# Side-chain preferences of a minibinder against the pEK499-p136 HEPN domain-containing protein

The target is the pEK499-p136 HEPN domain-containing protein from Pseudomonadota.

Target sequence: MGRPTHYSTELATRCQRLIDRLIDQVEHDAILSQEFRGPLRTTFLLAMSTPMIVLPMERLYKPVINKAGVADDTPIDPMVKSRVQAVFDGRAFRDTPLFEDDQWAYIAETQSFPVADPWPSPVFDELDRPGSKEAASAAPMVDIVGCLRNALAHGGVAYLDDRGRQSDDATAMLGFASRPDGKRSALRLLRVSTDAYQRFLALWSGWLADAGVETVLTHDGPGWFQSEEVE

Starting binder sequence: SEELERRERRYRRRYREFAAALERLEAQAVAIERHKAEREAAGNPNDPASLERDMNGLKRAFIGMLEALGKLLRALAAIEEYLQ

All structures and binding outcomes described here are computed rather than measured.

## 1. F18Q and N46L

F18Q replaces a ring on the binder's first helix that rests against target L11 and P51, while N46L alters a loop residue with no lasting target contact. When both edits are introduced, the predicted complex is weaker. No reliable bound arrangement emerges. Losing a hydrophobic contact is a plausible cause, although the edits are not separated. The starting sequence remains the working design.

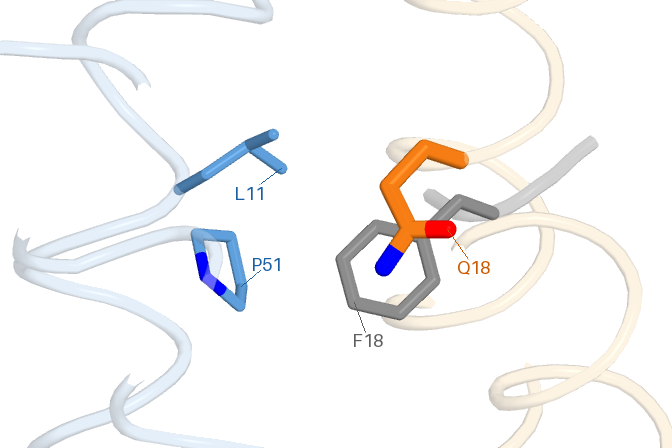
F18Q beside target L11 and P51, with the old side chain gray, the new one orange and target residues blue. The close-ups each come from a single predicted structure, whose polar contacts are dashed; some don't hold up in repeat predictions, and the text doesn't count them.

## 2. R12L and F62V

Binder R12, on the first helix, has no steady partner, whereas F62, on the second, meets target L40 and F44. Introducing R12L and F62V brings a decline in predicted binding, and neither is kept. Neither new residue holds a target contact, and valine is probably too short to reach the hydrophobic patch.

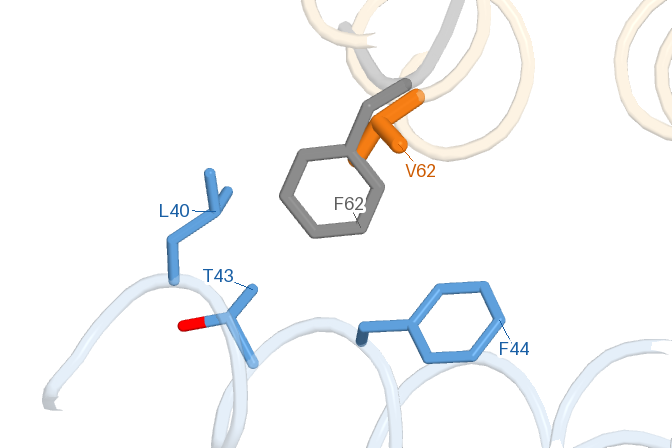
F62V with target L40, T43 and F44.

## 3. R12W and L83V

R12W replaces the same unengaged arginine, and L83V shortens a residue near the binder's C-terminus that touches target A68. The pair seems to help modelled binding, and both enter the working design. W12 lies against target D72, V83 has no steady contact, and binder E26 and E33 gain contacts with target R14 and Q25, respectively. The broad indole may add useful surface, but this variant cannot apportion credit.

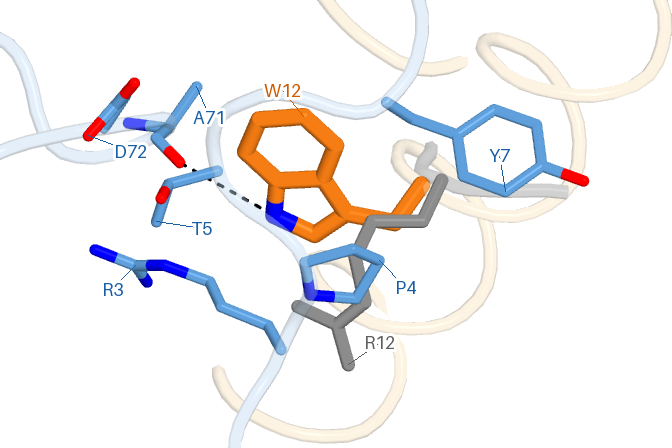
R12W with nearby target residues, including Y7, A71 and D72.

## 4. Y15N

Y15N removes a first-helix ring that contacts target Y7, S8, L11 and L55. With this edit, the computed complex is weaker, so tyrosine stays. Asparagine only grazes the two target leucines, suggesting that a small polar amide cannot cover this largely nonpolar surface.

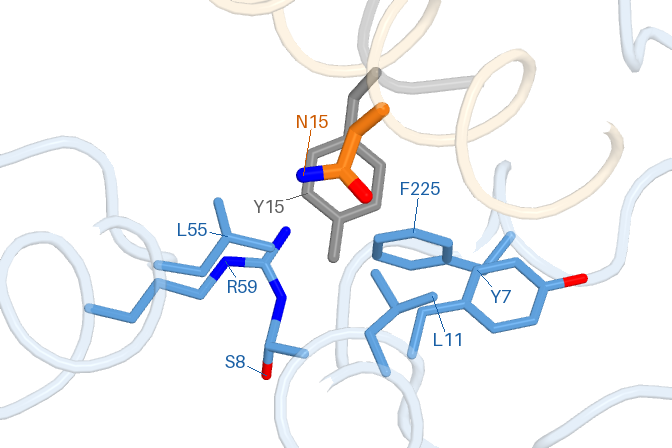
Y15N among target residues including Y7, S8, L11 and L55.

## 5. A29M and M55F

Binder A29, on the first helix, sits against target R21 and L22, and M55, on the second, against target L32 and E35. Introducing A29M and M55F produces a large decline in predicted binding, and both are dropped. M29 additionally reaches target Q25 and F44, and F55 adds target F36, but binder Y15, L22 and L25 each lose a contact. The extra bulk may shift the first helix, though either edit could be responsible.

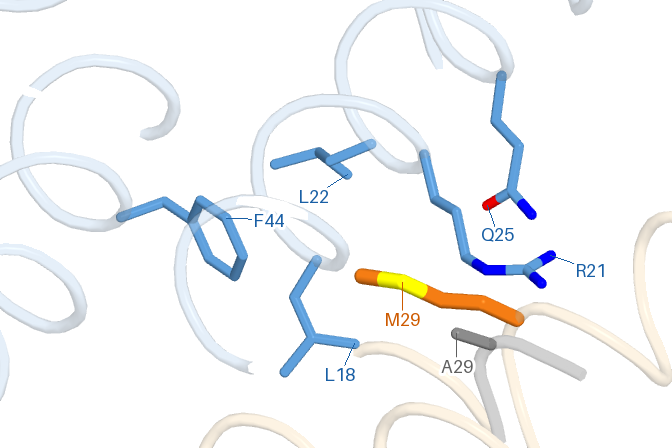
A29M with target L18, R21, L22, Q25 and F44.

## 6. W12I

W12I exchanges the binder tryptophan lying against target D72 for a smaller, branched side chain. The edit appears to hurt predicted binding, and W12 is retained. Isoleucine finds no steady partner, as with leucine earlier, so the position probably rewards the ring's reach more than hydrophobicity alone.

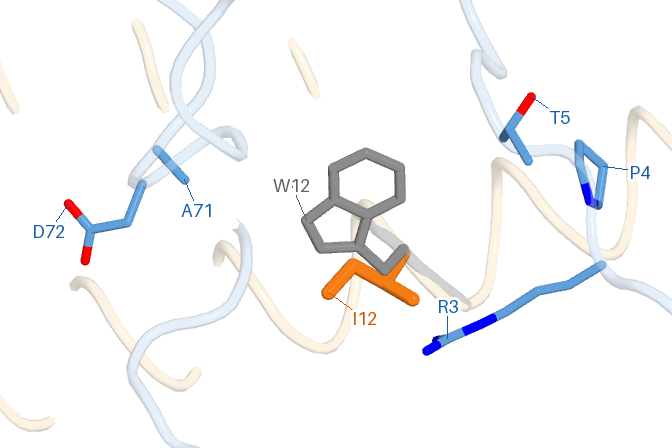
W12I near target R3, P4, T5, A71 and D72.

## 7. L51Y

L51Y alters a residue early in the binder's second helix that touches target I31. When it is introduced, the predicted complex is far tighter, and the edit joins the working design. Y51 hydrogen-bonds to target Q25 and D29. Binder M55 now meets those residues too, and binder E52 takes up target I31, while some first-helix contacts lapse. A hydroxyl on a long, rigid side chain likely engages polar groups that leucine cannot.

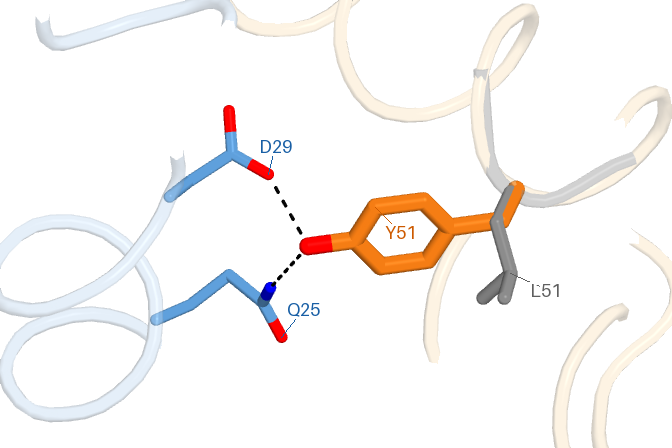
L51Y with target Q25 and D29, the old binder superimposed on the new pose.

## 8. L69F

Binder L69, on the second helix, rests on target T50 and P51. Introducing L69F gives a large decline in computed binding, so leucine stays. Phenylalanine keeps the same partners, while target V70 trades binder I79 for binder Y11 and W12. The contacts do not readily explain so large a loss, but a rigid ring may fit poorly against the target helix.

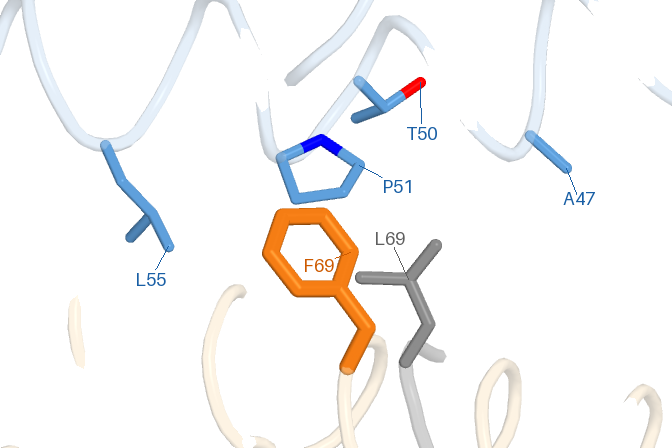
L69F with target A47, T50, P51 and L55.

## 9. Y15F

Y15F removes the hydroxyl from binder Y15, which now contacts target H6, Y7 and L55. The edit seems not to matter for predicted binding and is not adopted. Phenylalanine touches target S8 and L55. Taken with Y15N, this suggests that the ring matters more than its hydroxyl.

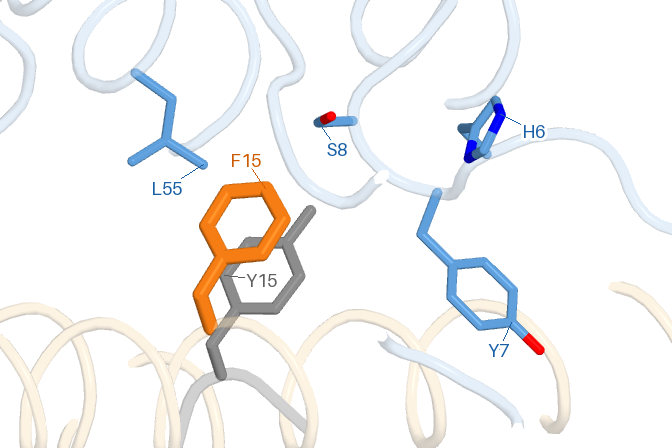
Y15F with target H6, Y7, S8 and L55.

## 10. M65Y

M65Y replaces a second-helix methionine that meets target M48. With tyrosine in place, the modelled complex is tighter, and the edit is carried into the working design. Y65 lies against target A47 and M48 and hydrogen-bonds to the A47 backbone. The gain plausibly comes from adding a polar anchor while preserving nonpolar contact.

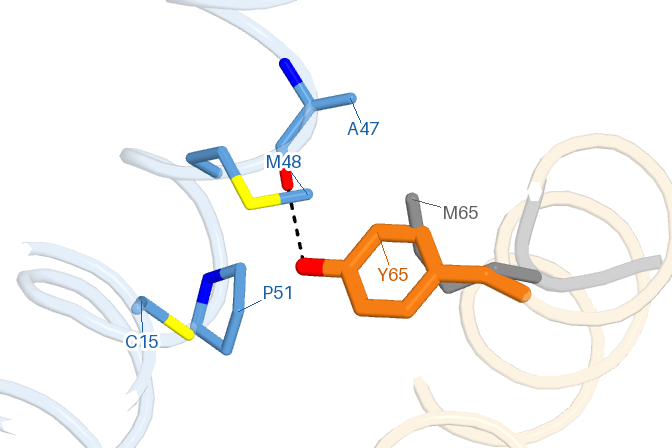
M65Y with target C15, A47, M48 and P51.

## 11. F18S

Binder F18 still contacts target L11 and P51. Introducing F18S alone lowers predicted binding, and phenylalanine is kept. Serine merely brushes target Y7, and new contacts from binder R9 and W12 evidently do not compensate. The site appears to need a large hydrophobic group, consistent with the variant containing F18Q.

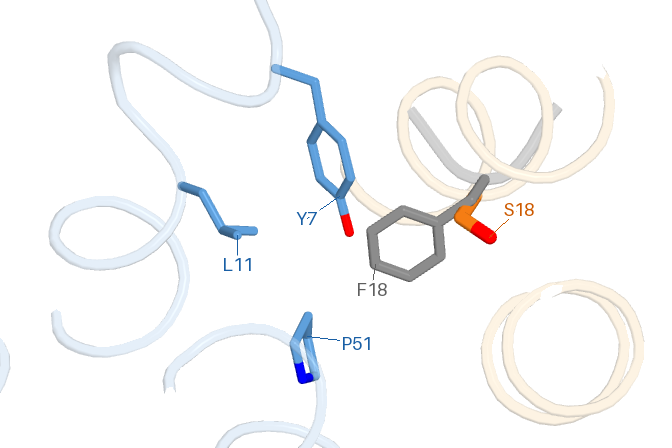
F18S with target Y7, L11 and P51.

## 12. R9M and N56D

R9M changes a first-helix residue without a steady partner, and N56D puts a charge on a second-helix residue touching target I31. Together they seem to make no difference to computed binding, and neither is retained. M9 reaches target W224, while D56 only skims I31. The effects may cancel, or both may be negligible.

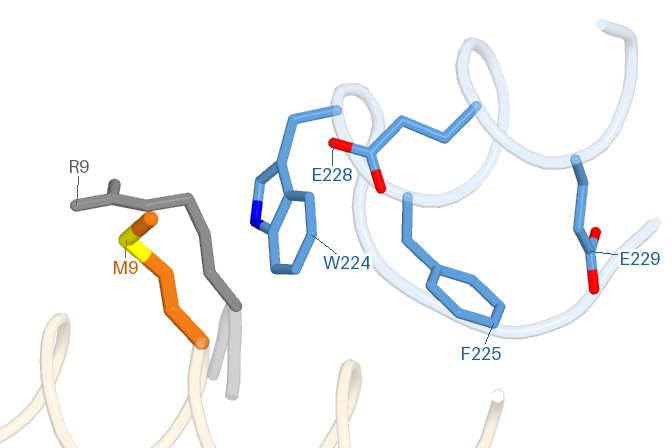
R9M with target W224, F225, E228 and E229.

## 13. A19M

A19M lengthens a first-helix residue in faint contact with target R14. When it is introduced, the predicted complex is about as tight as before, so alanine stays. Methionine only grazes target L11 and R14, and probably buries too little surface to help.

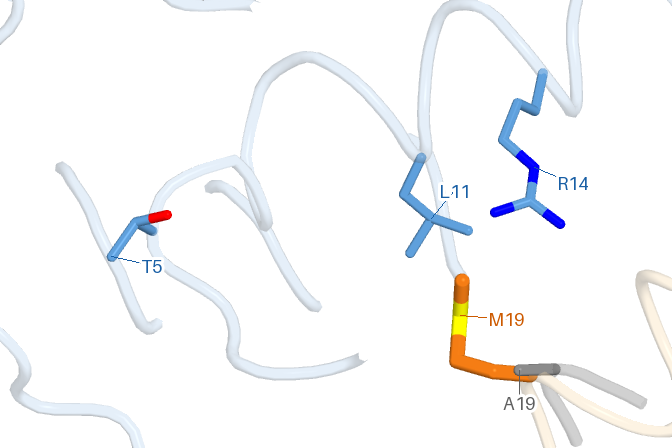
A19M with target T5, L11 and R14.

## 14. L73V

Binder L73, on the second helix, contacts target T50. Introducing L73V yields no appreciable shift in predicted binding, and the working design is unchanged. Valine meets target A153 instead, so one small contact may substitute for another.

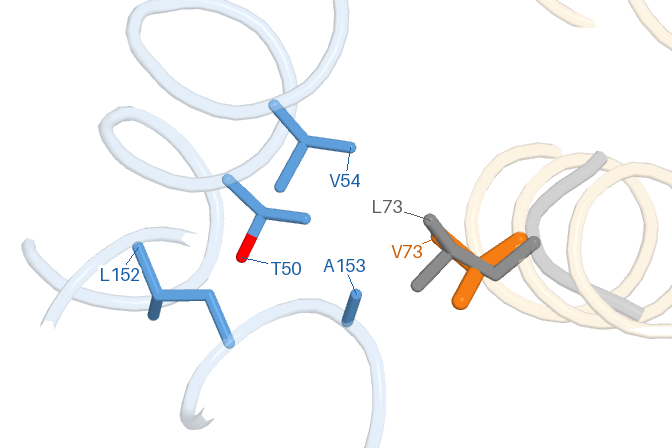
L73V with target T50, V54, L152 and A153.

## 15. N56L

N56L replaces the binder asparagine beside target I31 with a nonpolar residue of similar size. The edit appears neutral for modelled binding and is not kept. Leucine holds the same contact, which suggests, together with the variant containing N56D, a tolerant position.

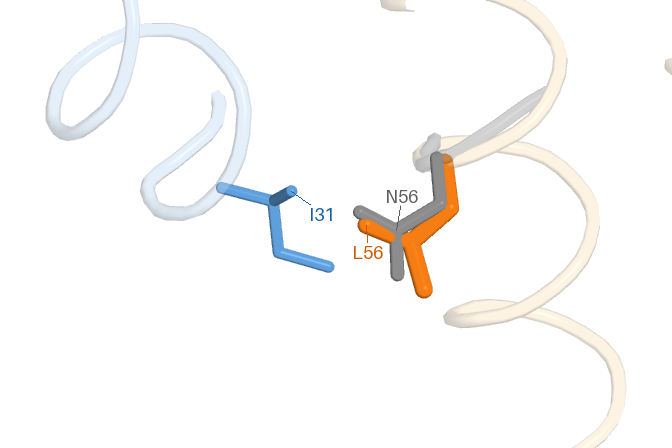
N56L with target I31.

## The final design and what the predictions favor

The best design overall carries R12W, L51Y, M65Y and L83V. It is predicted to bind far better than the start, and its interface is modelled with confidence.

Final binder sequence: SEELERRERRYWRRYREFAAALERLEAQAVAIERHKAEREAAGNPNDPASYERDMNGLKRAFIGYLEALGKLLRALAAIEEYVQ

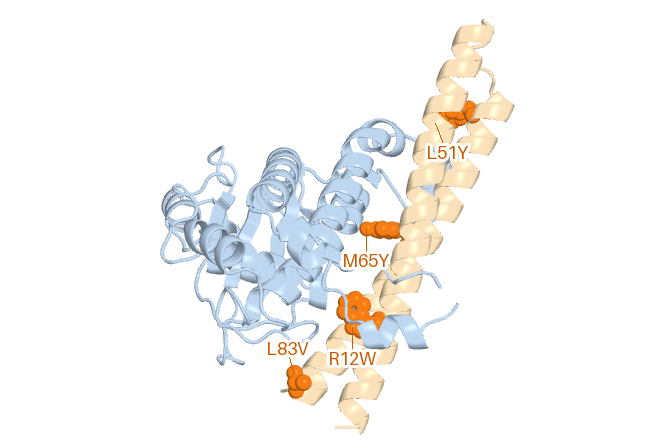
The final complex, with the target pale blue, the binder pale orange and side chains that differ from the start as orange spheres.

On the binder's first helix, the predictions favor aromatic side chains: tryptophan at 12, which lies against target Y7 in the final model, tyrosine or phenylalanine at 15 against target L55, and phenylalanine at 18 against target L11 and P51.

On the second helix, they favor tyrosines whose hydroxyls find partners, at 51 with target Q25 and D29 and at 65 with the backbone of target A47. They also favor leucine at 69 and probably phenylalanine at 62, although the latter is tested only in a paired edit. Binder positions 9, 19, 56 and 73 appear tolerant of the replacements tried.

The predictions argue against trading the first-helix rings for smaller side chains, placing phenylalanine at 69, or enlarging 29 and 55 together. Added bulk seems useful only where the target offers both room and a suitable partner.